Engineer: The target is an Archaeoglobus reductase assembly protein.

Target sequence: MREHLKLFSLIFSYPDEDKLGKAIALAEGIGLTEIAQTLKQVDIEALQVEYTSLFISSHPSVPCPPYQSYFEEGSVYGKASLRAAELYSKYGLNYVYESEPPDHISVELEFLSMNPELLSDFRDWFLEFAKCVEEKSEIYATFARAFRKFLEKPSKVQS

Starting minibinder: QFDKAFVFRMEFDPETKKLTVTIENMEAEDYELPDGFELIEDEPGRTVYRKEDENGNITYVIFR

Co-folded model of the target and the binder:
């Protein structure tokens, strides 16, 4: 459970060599061989271009904005951002960071990797996001499909 | 009565398009609500204020 959530947090973060290496190691450790092989074979510059066009900036619009407020309210920086920020505060997080609001999927997945009992509160919009990505990206489709299957079934317990 | 103030800021840089997020939890007595906030939620034990400034920066304050 925890390692799956951390893997998907890395996958849906802006890619760099360090995150890619960590994601490969996690995918191998939990038996997601197809994911690990895809990550080993991907051209990181192509992955970064696709991440940007899919999640950050595209014409006429961003295809799959990775924000809970978008999927719940149709706008970014909404009530879901506040709700996520408040939740993190209850877990003792006072922090400053740049680039992503608290309800960005990678931020929520990182938080959930440490608090996996809370996953059910996020599952519905995660499924909508995964379906969007699976439909709209060839490069990310393999990752989105694995994420959707994880969300639809309990993850494998690793001993 | 309120014990805590929770301050959540989303500050947008119009040149770089970068967002800075600040999350602070403090004693209610240590925080004084600035002018310009709108009350958006008022329930027993929980009051929420919001301000959006001229640059599009958003601040939420929760007293609880």
């Amino acid at each position: 459970m925890r390692e799956h959530l951390k893997l998907f947090s890395l996958i849906f973060s802006y890619p760099d060599e360090d995150k890619l290496g960590k994601a490969i190691a996690l995918a191998e450790g939990i038996g997601l061989t197809e994911i690990a092989q895809t990550l080993k074979q991907v051209d990181i510059e192509a992955l970064q271009v696709e991440y940007t066009s899919l999640f950050i900036s595209s014409h006429p619009s961003v295809p799959c904005p990775p924000y809970q407020s978008y999927f719940e309210e149709g706008s970014v920086y909404g009530k879901a951002s506040l709700r996520a920020a408040e939740l993190y505060s209850k877990y003792g997080l006072n922090y400053v960071y740049e680039s992503e609001p608290p309800d960005h999927i990678s931020v929520e997945l990182e938080f959930l990797s440490m608090n996996p009992e809370l996953l059910s509160d996020f599952r519905d919009w995660f499924l909508e996001f995964a379906k969007c990505v699976e439909e709209k990206s060839e490069i990310y489709a393999t990752f989105a499909r694995a994420f959707r299957k994880f969300l639809e079934k309990p993850s494998k317990v690793q001993s | 009565q309120f014990d805590k103030a929770f301050v959540f800021r989303m500050e947008f840089d119009p040149e770089t398009k970068k967002l800075t997020v600040t999350i602070e939890n403090m004693e209610a007595e240590d925080y004084e609500l600035p002018d310009g906030f709108e009350l958006i939620e008022d329930e027993p034990g929980r009051t929420v204020y919001r301000k959006e400034d001229e640059n599009g920066n958003i601040t939420y304050v929760i007293f609880r």

Analyst: All structures and outcomes here are computed predictions, plausible but unverified by measurement.

Engineer: Binder F8, on strand 1, rests against target S81, L82, A85 and P102. Should F8→L go into the affinity-maturation round?

Analyst: Yes; it is predicted to boost binding greatly, so this design becomes the reference, the best so far and the base for further mutations. L8 keeps target L82 and A85. Binder F12 and N25 gain contacts with target Y77 and S89, though binder I23 loses its backbone hydrogen bond to target Y95. The smaller leucine may seat better against the target helix.

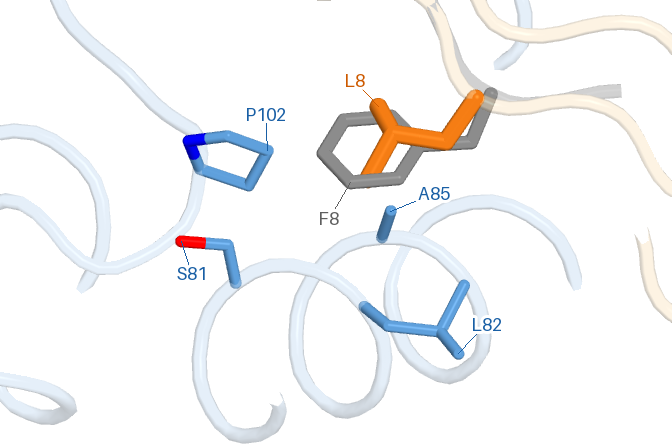
F8→L, with the old side chain gray, the new one orange, and target S81, L82, A85 and P102 blue. These views use one predicted model apiece and draw its polar contacts as dashes; the text counts only contacts that most of the models share.

Engineer: Binder L8 touches target L82 and A85, while binder A5 and P14 have no stable contacts. What does A5→V/L8→Y/P14→K do to binding?

Analyst: It severely impairs predicted binding, and no reliable binding mode emerges. Restoring a ring at position 8 may crowd the helix, but the mutations aren't separated.

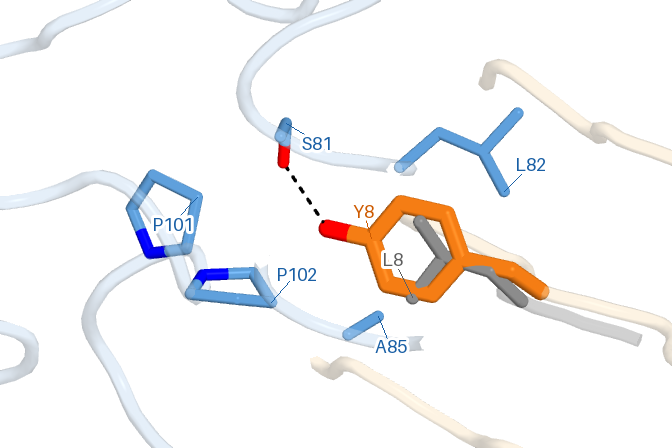
L8→Y beside target S81, L82 and A85.

Engineer: Besides L8 on that helix, binder F12 touches target Y77, and binder K18 pairs with target E98. Will L8→V/F12→D/K18→M let the binder engage more strongly?

Analyst: No, far less strongly in the prediction, which cannot place the binder with confidence. Reduced hydrophobic surface and a missing salt bridge could both contribute.

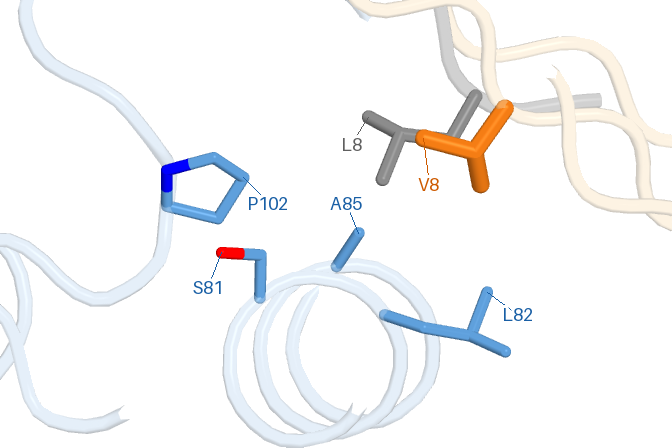
L8→V near target S81, L82, A85 and P102.

Engineer: Binder F6 covers target L82, A85, E86 and S89, and binder I23 meets target A85, N94 and Y97. Binder Y60 touches target L82 and hydrogen-bonds to the backbone of Y77 and G78. After F6→I/I23→T/Y60→L, how well does it bind?

Analyst: Much less well, the model suggests, with no dependable placement. Shrinking all three side chains probably strips away too much packing.

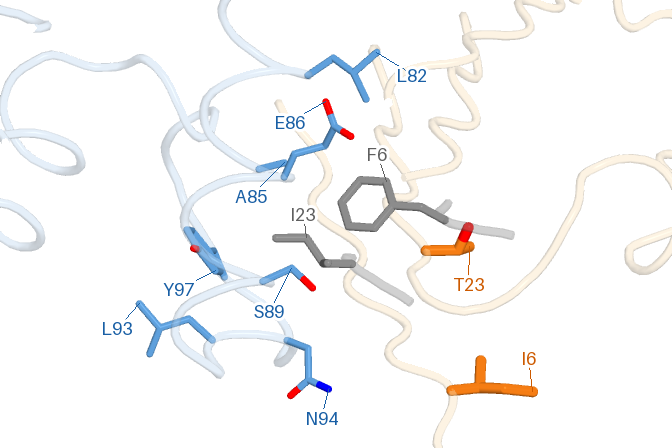
F6→I/I23→T overlaid on the earlier pose, with target L82, A85, S89 and Y97.

Engineer: Binder K18, on strand 2, forms a salt bridge with target E98. My colleague thinks K18→E binds more poorly than the reference. Is that true?

Analyst: No, predicted binding is comparable, and the reference stays. E18 has no lasting contact, and binder L19 loses its backbone bond to target S99. The salt bridge apparently adds little.

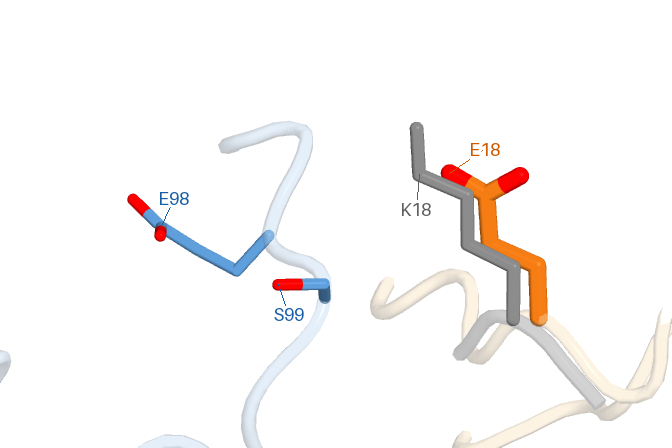
K18→E next to target E98 and S99.

Engineer: Binder L19 lies along target S99, E100 and P101. On strand 5, Y60 contacts target Y77, G78 and L82, and binder I62 meets target L82 and E86. True or false: with L19→H/Y60→F/I62→V, binding falls below the reference.

Analyst: False; it is predicted to bind better and becomes the reference. H19 hydrogen-bonds to target Y67 and Y77 and rests against Y77 and P101. Binder F60 touches target G78 and L82, binder V62 keeps target L82, and the backbones of binder E11 and F12 now bond to target Y77. That polar network may explain the gain, though this design alone cannot assign credit.

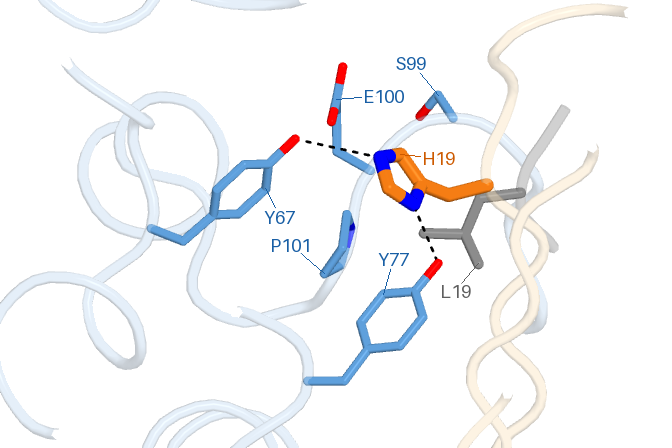
L19→H among target Y67, Y77, S99 and P101.

Engineer: Binder M10, on strand 1, sits against target Y77 and S81. Should M10→Y go into the maturation round?

Analyst: No; it seems to undermine predicted binding badly. Y10 hydrogen-bonds to target S81 and touches Y77, P101 and P102. However, binder E11 and F12 lose their backbone bonds to target Y77, and binder L8 leaves target S81. The rigid ring probably displaces a strand that flexible methionine lets settle.

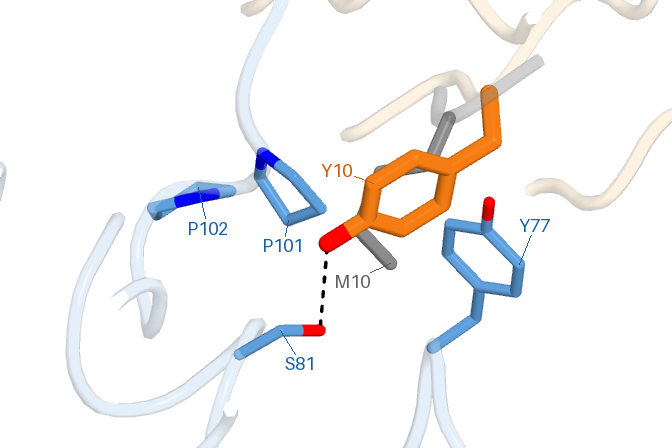
M10→Y with target Y77, S81, P101 and P102.

Engineer: Binder F12 both leans on target Y77 and bonds to it through the backbone. Explain what F12→T does.

Analyst: It impairs modelled binding. T12 still hydrogen-bonds to target Y77 but no longer packs against it. New contacts from binder M10 and H19 don't compensate, suggesting that the aromatic packing matters.

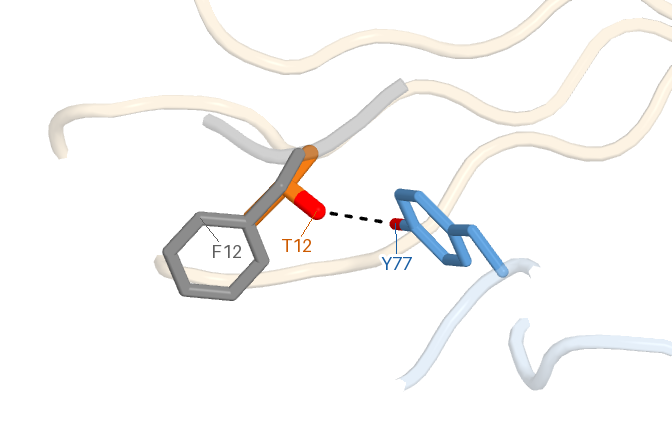
F12→T beside target Y77.

Engineer: In this reference, binder K18 and T47 have no stable contacts, while I58, on strand 5, touches target Y77. Will K18→E/T47→K/I58→V strengthen engagement?

Analyst: Yes, binding is expected to be stronger, and all three mutations enter the reference. V58 still touches target Y77, and binder E18 and K47 find no steady partner, so the contacts don't explain the gain.

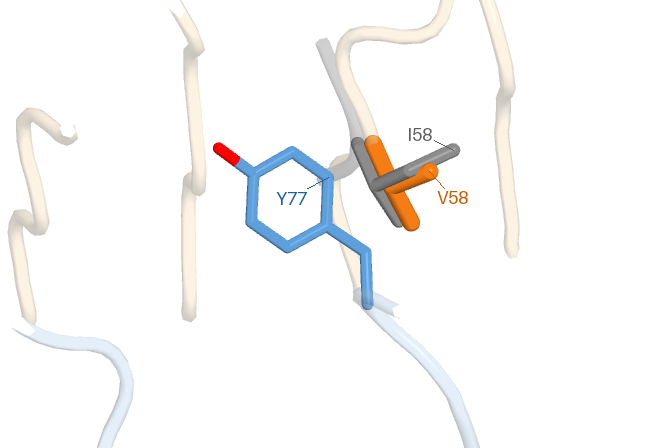
I58→V beside target Y77.

Engineer: Binder L8 meets target S81, L82 and A85, binder E11's backbone bonds to target Y77, and binder F60 covers target G78 and L82. How well does L8→I/E11→D/F60→I bind?

Analyst: Probably far less well; the prediction finds no convincing arrangement. Isoleucine branches close to the backbone and may fit poorly around target L82 from either position, though binder D11 could also contribute.

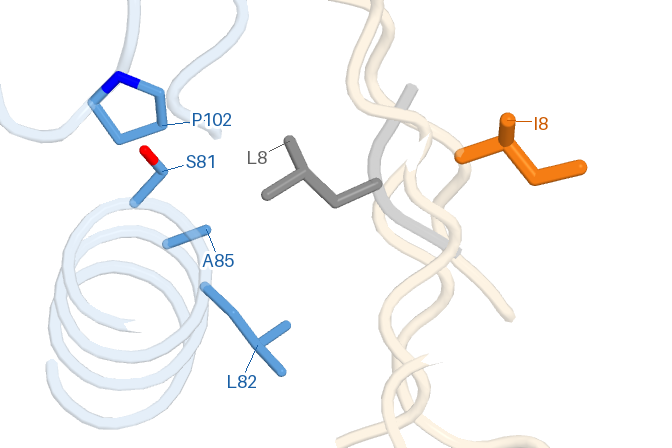
L8→I overlaid on the earlier pose, with target S81, L82 and A85.

Engineer: Binder F6 and F60 both contact target L82, and binder H19 bonds to target Y67 and Y77. Is F6→Y/H19→Y/F60→P weaker than the reference, as my colleague suspects?

Analyst: Yes, it is predicted to be much weaker, and its position is uncertain. Proline lacks a backbone amide hydrogen and may disrupt strand 5, while the tyrosines add bulk.

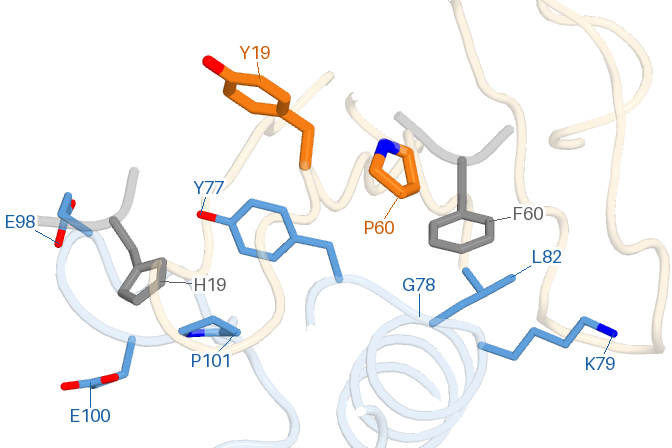
H19→Y/F60→P overlaid on the earlier pose, with target Y77, G78, L82 and P101.

Engineer: Binder I23 touches target Y95, binder V62 touches target L82, and binder R64 pairs with target E86. True or false: I23→L/V62→I/R64→K no longer matches the reference.

Analyst: True, computed binding is weaker. K64 keeps the salt bridge and I62 adds target E86, but binder L23 only grazes target A85, Y95 and V96. Looser packing on strand 2 is one possible cause.

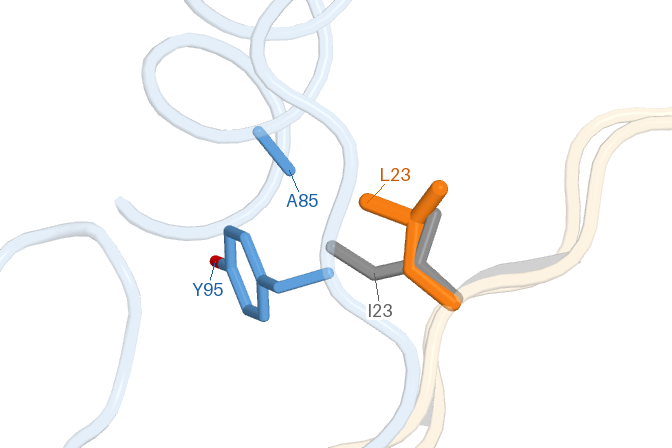
I23→L near target A85 and Y95.

Engineer: Binder K17 rests on target S57, binder I23 on target Y95, and binder F60 on target G78 and L82. Should K17→A/I23→R/F60→E go forward?

Analyst: No; predicted binding drops sharply. None of the new residues holds a contact, and binder F12 stops packing against target Y77. Charged groups probably suit the hydrophobic sites at 23 and 60 poorly.

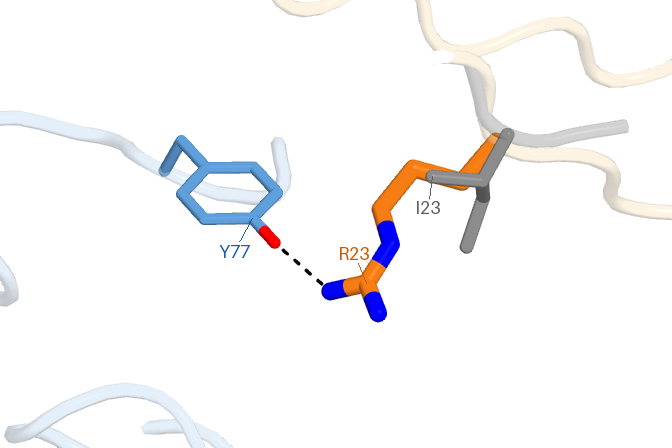
I23→R with target Y77, the old binder overlaid on the new pose.

Engineer: Binder K17 meets target S57, while binder H19 and V58 both contact target Y77. What does K17→I/H19→Y/V58→R do?

Analyst: It greatly impairs modelled binding. I17 loses its contact. Y19 and R58 hydrogen-bond to target Y77, but the bond to target Y67 disappears, along with binder E11's bond and F12's packing. The larger residues may disturb the fit around target Y77.

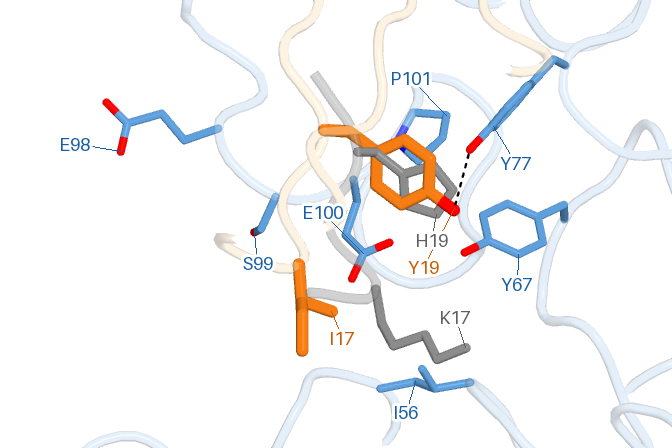
H19→Y/K17→I with target I56, Y67, Y77 and P101.

Engineer: Binder H19 bridges target Y67 and Y77 and touches P101. Will H19→L alone make the binder engage more strongly?

Analyst: No, less strongly by prediction. L19 lies along target S99, E100 and P101, but its side chain cannot hydrogen-bond to the tyrosines, and binder E11 loses its bond to target Y77. This isolated reversal suggests that histidine's polar ring contributed to the earlier gain.

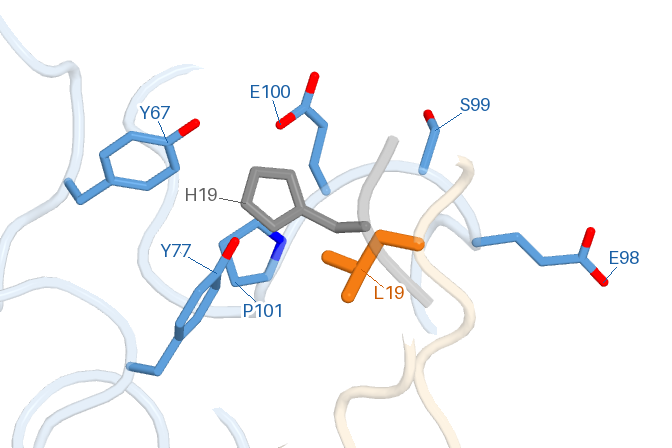
H19→L among target Y67, Y77, S99, E100 and P101.

Engineer: Binder F6 covers target L82, A85, E86 and S89. Binder E11 bonds to target Y77, which binder R50 just brushes. How is binding after F6→Y/E11→F/R50→L?

Analyst: It is expected to be weaker than before. Y6 keeps target L82 and E86 and bonds to A85's backbone, but stops packing against A85 and S89. Binder F11 retains the backbone bond, and L50 has no stable contact. Trading packing for a hydrogen bond may be unfavorable here, though that change isn't isolated.

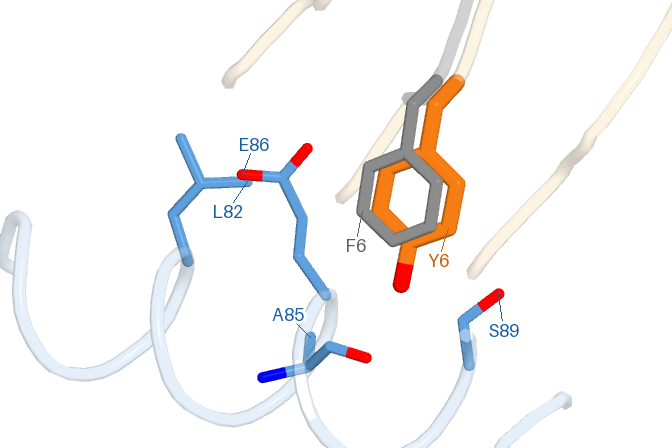
F6→Y against target L82, A85, E86 and S89.

Engineer: Binder L8 sits on target S81, L82 and A85, with binder H19 and V58 at target Y77. My colleague expects L8→Y/H19→L/V58→I to bind more poorly. Do you agree?

Analyst: Yes, far more poorly in the model. Y8 meets target L82, A85 and E86, and binder L19 and I58 touch target Y77, but the binder shifts and its F6 loses target L82, A85 and E86. The bulky tyrosine may push F6 aside, compounding the loss of histidine.

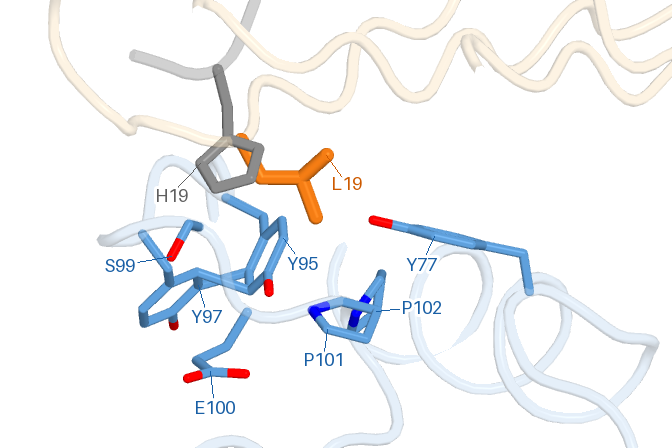
H19→L with target Y77, E100 and P101, the old binder overlaid on the new pose.

Engineer: Binder H19 and V58 contact target Y77, and binder F60 covers target G78 and L82. True or false: H19→N/V58→T/F60→V binds less well than the reference.

Analyst: True; predicted binding is much weaker, with no trustworthy placement. These smaller or more polar residues may leave that patch poorly covered.

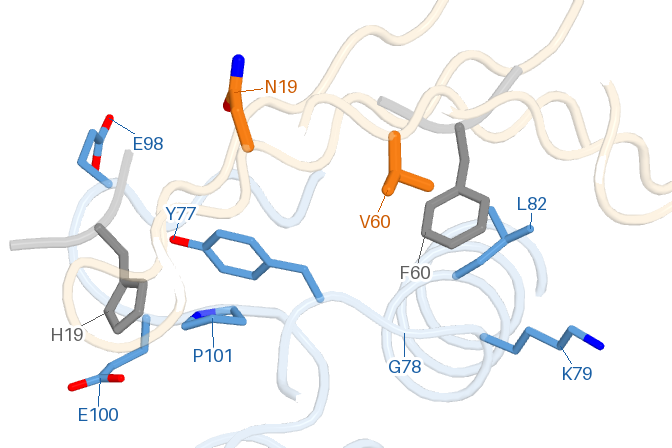
H19→N/F60→V overlaid on the earlier pose, with target Y77, G78, L82 and P101.

Engineer: Which design is best overall?

Analyst: The one carrying F8→L/K18→E/L19→H/T47→K/I58→V/Y60→F/I62→V. Its interface is confidently modelled, and it is predicted to bind far better than the start.

Final sequence: QFDKAFVLRMEFDPETKEHTVTIENMEAEDYELPDGFELIEDEPGRKVYRKEDENGNVTFVVFR

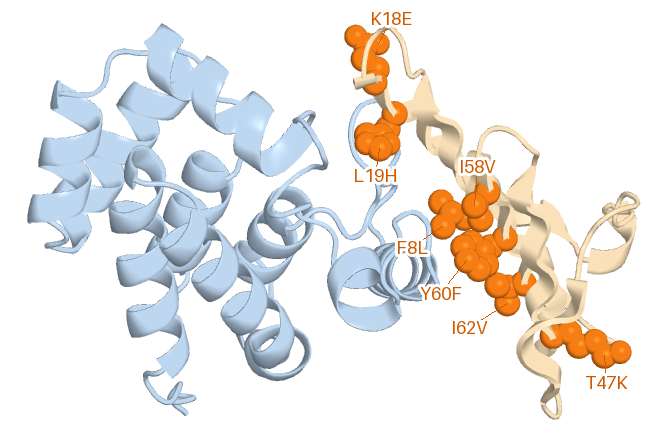
The final complex, with the target pale blue, the binder pale orange, and side chains that differ from the start as orange spheres.

Engineer: What does this target want from a binder?

Analyst: The predictions favor well-fitted hydrophobic cover around target L82 and A85, supplied by binder F6, L8, F60 and V62. The clearest preference is leucine over phenylalanine at 8. Around target Y77, they favor flexible methionine at binder position 10, an aromatic ring at 12, backbone hydrogen bonds from 11 and 12, and histidine at 19, which also reaches target Y67. Binder V21, I23 and V58 add compact hydrophobic contacts, while R46 and R64 pair with target E86.

They disfavor tyrosine at binder position 10, threonine at 12 and leucine at 19. Less certainly, because the mutations came in groups, they argue against tyrosine, valine or isoleucine at 8, charges at 23, 58 or 60, and removing the ring at 60. In these models, an added hydrogen bond can be a poor trade when it unsettles neighboring contacts.